Designing a minibinder against a bacterial response regulator

The binder covered a largely hydrophobic surface on a response regulator transcription factor from Alphaproteobacteria. A helix rich in alanine and leucine lay beside a loop carrying proline, phenylalanine and leucine, with acidic side chains around the edges.

Target sequence: MPGHHQRVLIVDDDKAVREALEFALRLQGFCVRVYSGGQELLAGGDLDTAGCVIVDDRMPDMDGLELIDQLRRRAIPVPAILMTSHVTDRLQAQAAVAGVQVVLEKPFLENALAASIQTILGAPDCLPGT

Starting binder, 80 residues: SNSYYELLELFKQGGGGKLYFIQELYREGLFDKLMILSDEELNTLKDLVREANKTKDKEEKKEKFREARDYVKERVKANQ

Computed backbone of the complex, before any changes:
């Protein structure tokens, strides 16, 4: 079963997106950590408690699919959700090859993100102080 | 205030484009300013957010959330 230790890691270079996702998902009861880019995520110590990674498609330091490839090269099988401003057949095909759980289009005007996270992790279960 | 608490409960319920609205508030530096709004202004904001959330057309929903953000911006400015 997904455990109450599993974190949602969000990687997006847009500060407003990071702040909004962090606030909204924490309000819904998820444990959330945010990162401004792929290098910051890879350098951090949070990957061994990650239950889900939500990654922006395009970032200045590395794109989202490159970040997911780096995680897989490090033998980190954490489920990934890719966010993009524009979904294309090419992106969907590339994401499928990379093993991405789902590609979601920004801005989030429906409840697709929270539903996708719940499919991966189950119900929100963040304990105080974690 | 009671109205501020009710706004947070609206955000907590999820669904619709409330995440987009929150993002627009952060982008304009307005999210932290919500607490300076009067109960009357917060009640008006809640109605605007509810109306936007019920809107089915994607572009119309985004526009209504932008109108709600602009209402916050105007009222924050007026309270300074």
């Amino acid at each position: 079963m997904p455990g109450h230790h599993q974190r949602v890691l969000i990687v997006d270079d847009d500060k407003a997106v990071r702040e909004a996702l962090e606030f909204a998902l924490r309000l819904q009861g998820f444990c959330v950590r945010v990162y401004s880019g792929g290098q910051e995520l890879l350098a951090g110590g949070d990957l061994d408690t990650a239950g889900c990674v939500i990654v922006d498609d395009r970032m200045p330091d590395m794109d989202g699919l490159e970040l997911i490839d780096q995680l897989r090269r490090r033998a980190i099988p954490v489920p990934a959700i890719l966010m993009t401003s524009h979904v294309t057949d090419r992106l969907q095909a590339q994401a499928a090859v990379a093993g991405v759980q789902v590609v979601l289009e920004k801005p989030f005007l429906e409840n697709a993100l929270a539903a996708s996270i719940q499919t991966i992790l189950g119900a929100p279960d963040c304990l105080p102080g974690t | 205030s009671n109205s501020y608490y009710e706004l947070l409960e609206l955000f907590k319920q999820g669904g619709g484009g409330k995440l987009y609205f929150i993002q627009e508030l952060y982008r304009e530096g307005l999210f932290d300013k919500l607490m300076i709004l009067s109960d009357e202004e917060l009640n008006t904001l809640k109605d605007l957010v509810r109306e936007a959330n019920k809107t089915k057309d994607k572009e119309e929903k985004k526009e209504k959330f932008r109108e709600a953000r602009d209402y916050v911006k105007e009222r924050v400015k007026a309270n300074q």

All structures and effects on binding were computed rather than measured, so they may be mistaken.

1. K12R with L19I gave a predicted gain over the starting design. In the binder's second helix, Ile19 kept leucine's contacts with target Leu21 and Phe108 but exchanged Ala20 for Ala24, perhaps a better fit for its branched shape. Arg12, in the first helix, lay against target Leu27 as lysine had. Neither mutation was tested alone, and both were carried forward in the current lead.

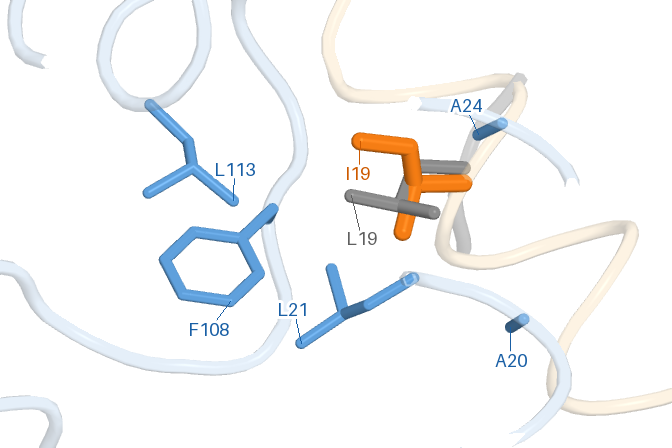
L19I near target Ala20, Leu21, Ala24 and Phe108, with the old side chain gray, the new one orange and target residues blue. Dashes in these pictures mark polar contacts in a single prediction; the text goes by what most predictions agree on, which may be fewer bonds.

2. R27H with F31H brought a large predicted loss. Binder Arg27 had formed a salt bridge with target Asp14, which the shorter, mostly neutral histidine did not keep. In the third helix, His31 gave up phenylalanine's packing against target Phe23. Either could have been costly, and the lead stood.

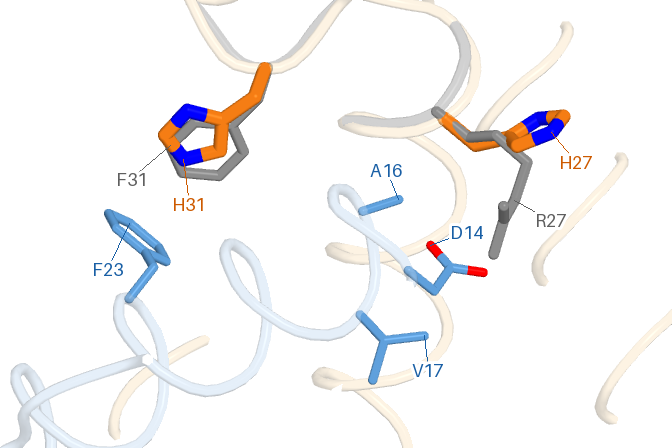
R27H and F31H near target Asp14, Ala16 and Phe23.

3. The variant with G15H and Q23L was expected to be a weaker binder. Binder Gly15, in a loop, had made a backbone hydrogen bond to target Asn111, which histidine only grazed. Leu23 added target Ala20 to glutamine's contacts with Ala16 and Val17, but any benefit may have been outweighed by the lost bond.

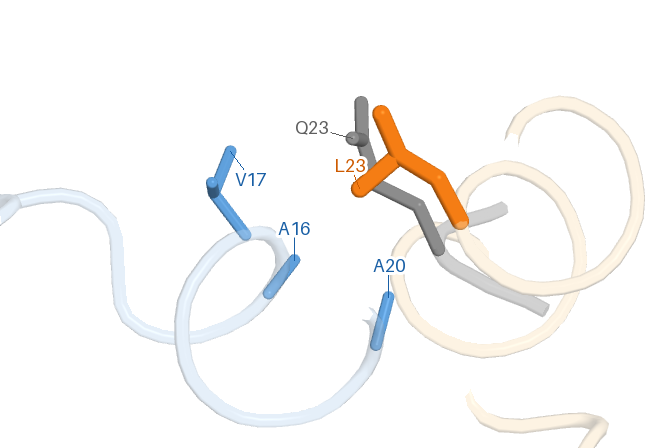
Q23L beside target Ala16, Val17 and Ala20.

4. Combining F11Y and F31E produced a large predicted loss. Binder Tyr11 sat more firmly against target Phe23 and Leu27 than phenylalanine had, but Glu31 had no lasting contact. Placing a charge where a ring had covered target Phe23 was the likelier problem.

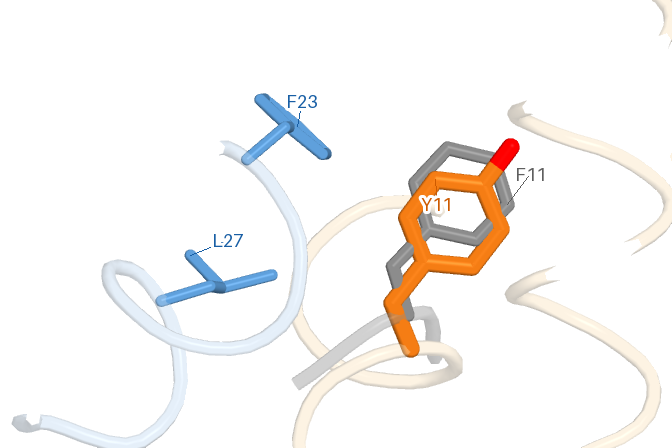
F11Y beside target Phe23 and Leu27.

5. With G17V and Y26W, the binder was expected to be much weaker. Binder Gly17 had shared a backbone hydrogen bond with target Leu109, while Tyr26 had rested on Ala16, Glu19 and Ala20. The variant could not be placed reliably on the target, so crowding by the larger residues was only a possibility.

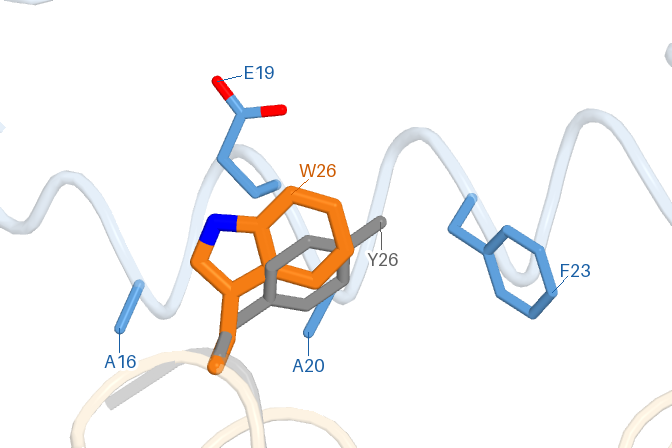
Y26W with target Ala16, Glu19, Ala20 and Phe23.

6. A large predicted loss followed L8A and Y20F. Binder Leu8 had brushed target Phe23 and Leu27, whereas alanine brushed only Leu27. Phe20 kept tyrosine's packing on target Pro107 and Leu109. These small contact changes did not explain so large a drop.

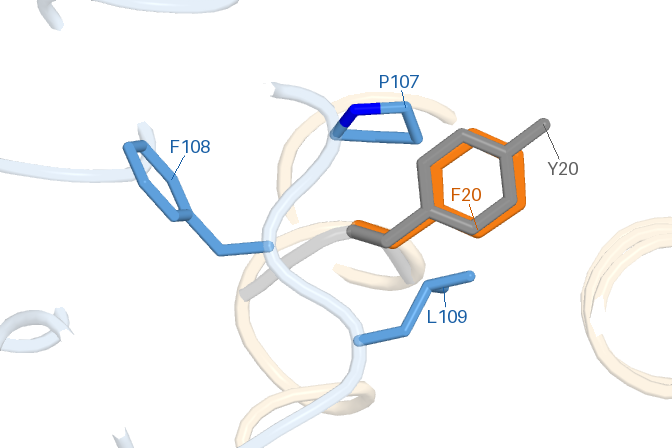
Y20F beside target Pro107, Phe108 and Leu109.

7. G14E with K58Y left predicted binding about the same, and neither was kept. Binder Glu14 lost glycine's faint contacts with target Gln28 and Asn111. In the fifth helix, Tyr58 traded lysine's salt bridge to target Glu105 for packing on Glu110, while staying on Leu109, which binder Phe65 now also reached. The added packing may have offset the lost charge pair.

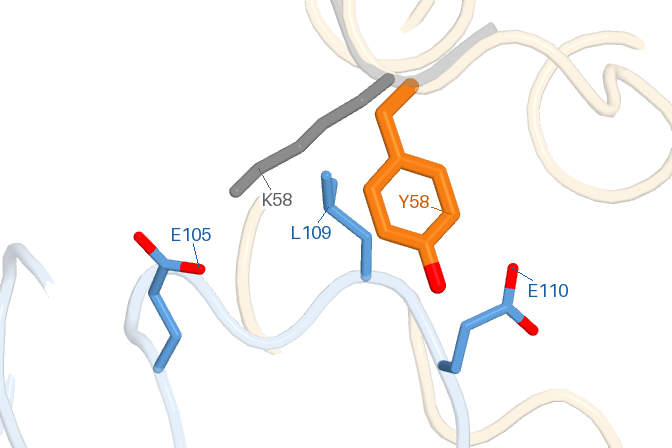
K58Y near target Glu105, Leu109 and Glu110.

8. G17Q and Y26E together made for a much weaker expected binder. Again the model found no dependable placement. Glutamine may have obstructed binder Gly17's close approach to target Leu109, or glutamate may have been repelled by target Glu19, where Tyr26 had packed. The two effects could not be separated.

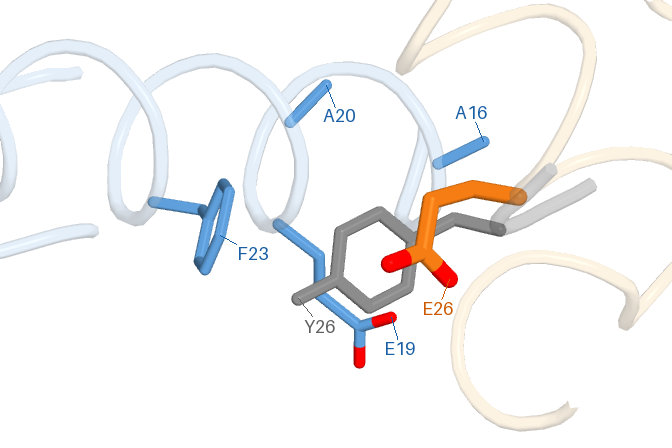
Y26E with target Ala16, Glu19, Ala20 and Phe23.

9. Pairing Q23F with F31E led to a large predicted loss. Binder Phe23 retained glutamine's contacts with target Ala16 and Val17. Binder Glu31, however, lost the packing on target Phe23 and lay near target Glu19, probably repelling it. Binder Ile19 and Arg27 also lost some packing.

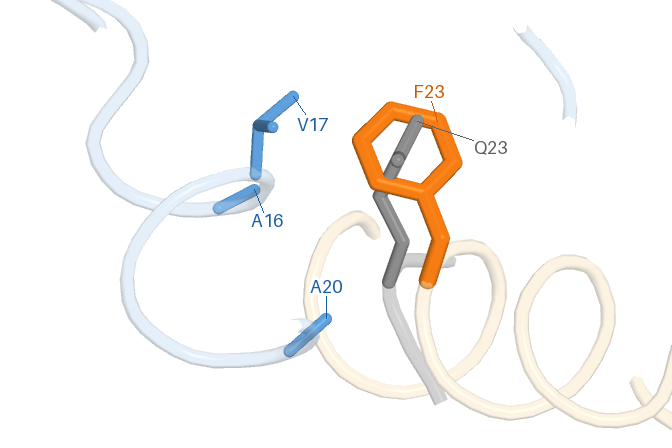
Q23F beside target Ala16, Val17 and Ala20.

10. I22V with F31A was expected to bind more weakly. Binder Val22 still met target Ala20 and Phe23, as isoleucine had, but Ala31 no longer reached that ring. Since neither mutation added a charge, the loss suggested that hydrophobic bulk itself mattered here.

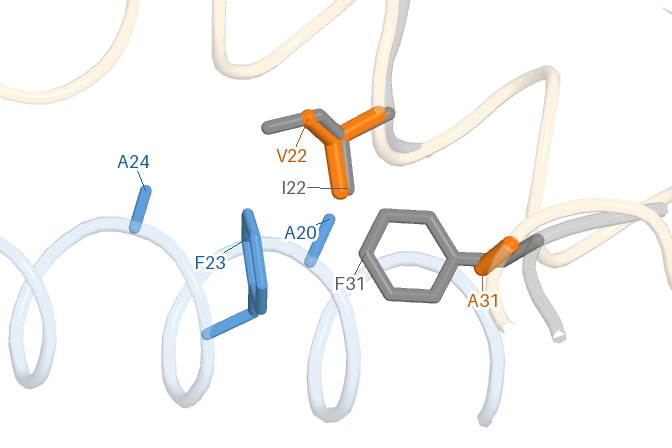
I22V and F31A near target Ala20, Phe23 and Ala24.

11. For G16Y with K58Y, the result was a large predicted loss. Binder Tyr16 contacted target Gln28, Asn111 and Ala114, but glycine's backbone hydrogen bond with Glu110 was gone. Tyr58 lost the Glu105 salt bridge and only skimmed target Leu109. Because K58Y had been tolerated in variant 7, suspicion fell mainly on replacing the glycine.

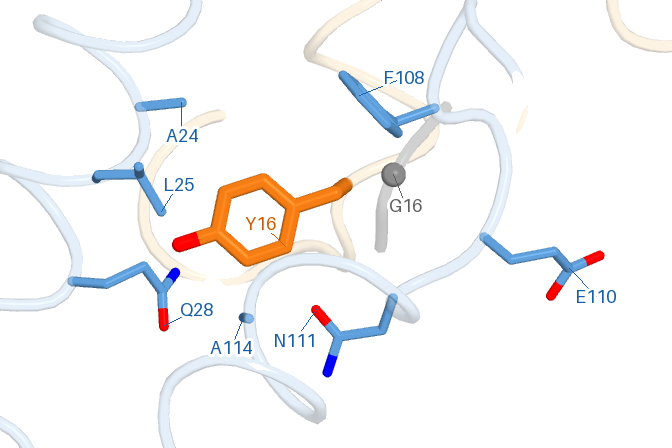
G16Y among target Gln28, Glu110, Asn111 and Ala114.

12. K18T with Q23E gave a predicted gain. Binder position 18 had no stable target contact before or after. Binder Glu23 kept glutamine's packing on target Ala16 and Val17 but brought a negative charge near Asp14, normally a liability. The contacts therefore did not account for the gain. Both mutations joined the current lead.

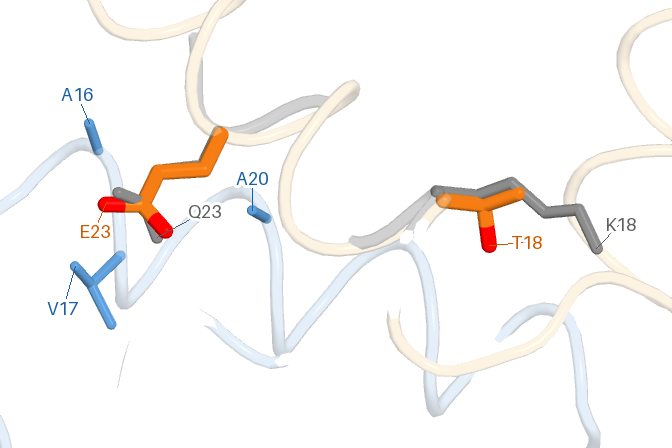
Q23E and K18T, shown with target Ala16, Val17 and Ala20.

13. Against this lead, R27G with K58Q was expected to be a weaker binder. Binder Gly27 lost arginine's salt bridge to target Asp14 and most of its contact with Ala16. Gln58 stayed on target Leu109 but lost the bridge to Glu105. Removing positive partners from this acidic rim plausibly explained the decline.

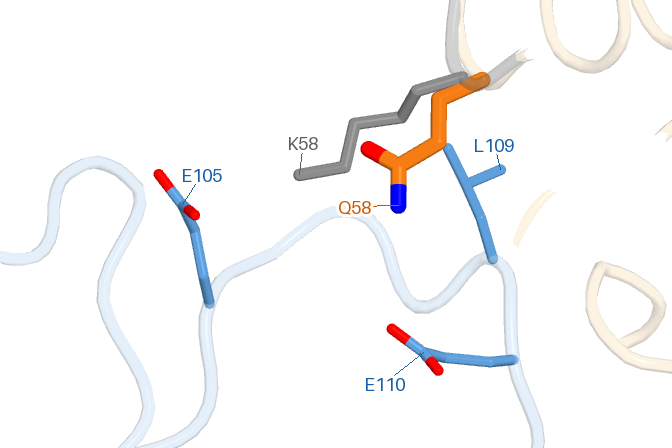
K58Q near target Glu105, Leu109 and Glu110.

14. R12P and R27H caused a large predicted loss. Binder Pro12 still touched target Leu27, though proline can disrupt a helix. His27 kept arginine's packing on target Ala16 without the Asp14 salt bridge, so backbone strain and lost charge pairing could both have contributed.

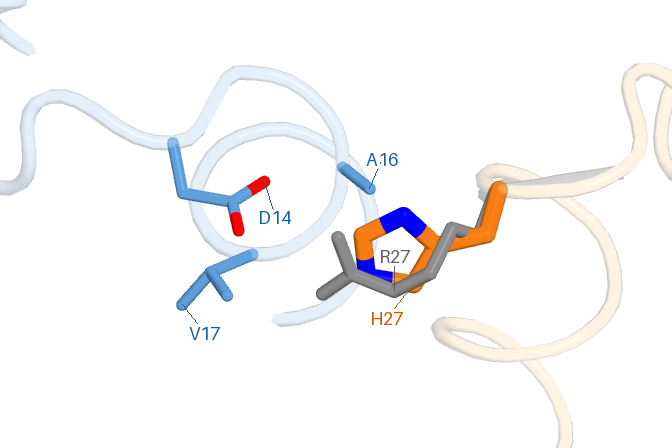
R27H beside target Asp14, Ala16 and Val17.

15. The L8N and R27L variant was expected to be a far weaker binder. In this lead, binder Leu8 had packed against target Phe23, which polar asparagine scarcely touched. Binder Leu27 preserved the contact with target Ala16 but could not pair with Asp14, again suggesting that arginine's charge mattered.

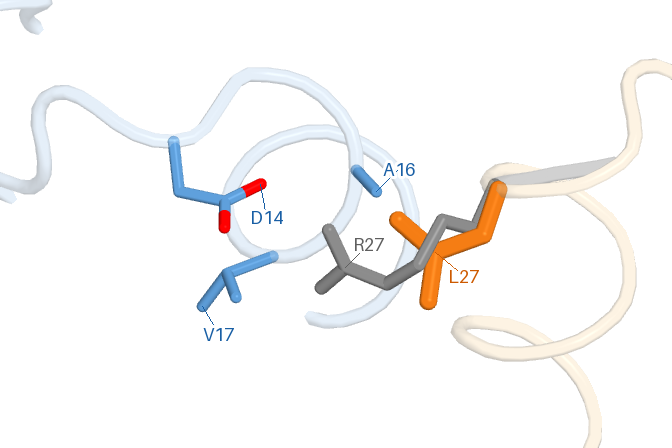
R27L beside target Asp14, Ala16 and Val17.

16. I19V with E23F registered a predicted loss. The smaller binder Val19 kept target Phe108 but lost Leu21 and Ala24. Binder Phe23 covered target Ala16 and Val17 as glutamate had, without the nearby like charge. Binder Gly16's hydrogen bond and Arg27's salt bridge also disappeared, suggesting that the helix had shifted.

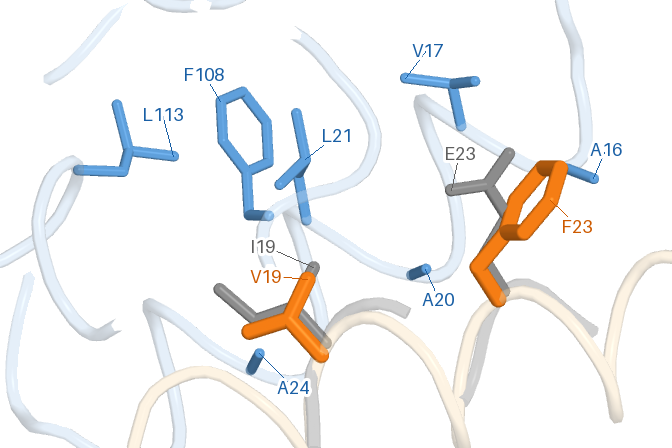
I19V and E23F with target Ala16, Val17, Leu21, Ala24 and Phe108.

17. Y20F with F31Y yielded a weaker expected binder. Binder Phe20 still lay on target Pro107 and Leu109, and Tyr31 on target Phe23. One ring lost a hydroxyl and the other gained one, but the unchanged contacts left the result unexplained.

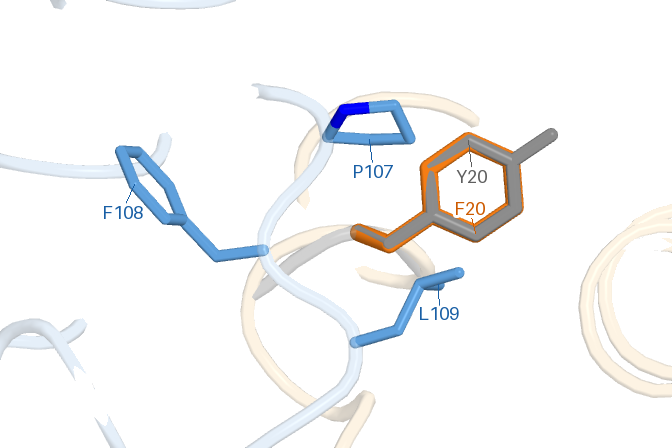
Y20F with target Pro107, Phe108 and Leu109.

The best design was variant 12, carrying K12R, K18T, L19I and Q23E. It had a confidently modelled interface and was expected to be a stronger binder than the start.

Final binder: SNSYYELLELFRQGGGGTIYFIEELYREGLFDKLMILSDEELNTLKDLVREANKTKDKEEKKEKFREARDYVKERVKANQ

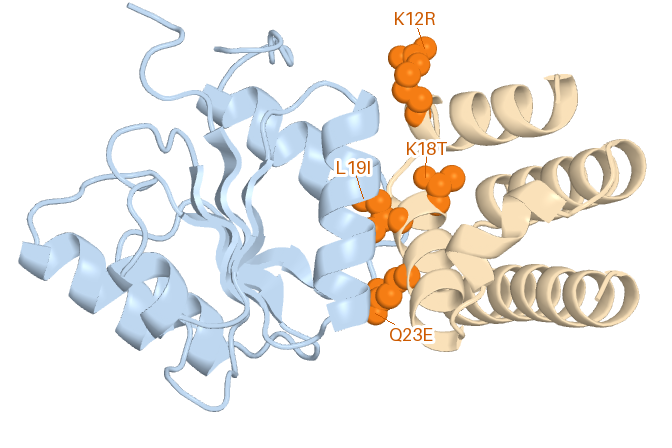
The final complex, with the target pale blue, the binder pale orange and side chains that differ from the start as orange spheres.

The predictions favored a hydrophobic center with charged partners at its rim, though paired mutations left each position's share uncertain. At the center, they favored binder Ile19 against target Leu21, Ala24 and Phe108; Ile22, Phe31 and Leu8 around target Phe23; Tyr20 on Pro107 and Leu109; and Tyr26 over Ala16, Glu19 and Ala20. At the rim, they favored a long, positive side chain at binder position 27, since every replacement of arginine lost the bridge to target Asp14 and accompanied a predicted loss. Binder Lys58, Lys61 and Lys62 covered target Leu109, with the first two pairing with Glu105 and Glu110, although position 58 tolerated tyrosine in one variant. Binder Arg12, Thr18 and Glu23 were retained without clear individual credit.

The predictions argued against adding side chains to binder Gly15, Gly16 or Gly17, whose backbones approached the target's loop. They also disfavored shrinking the central hydrophobic residues, removing Tyr20's hydroxyl, putting leucine or phenylalanine at binder position 23, or making position 31 small, polar or acidic.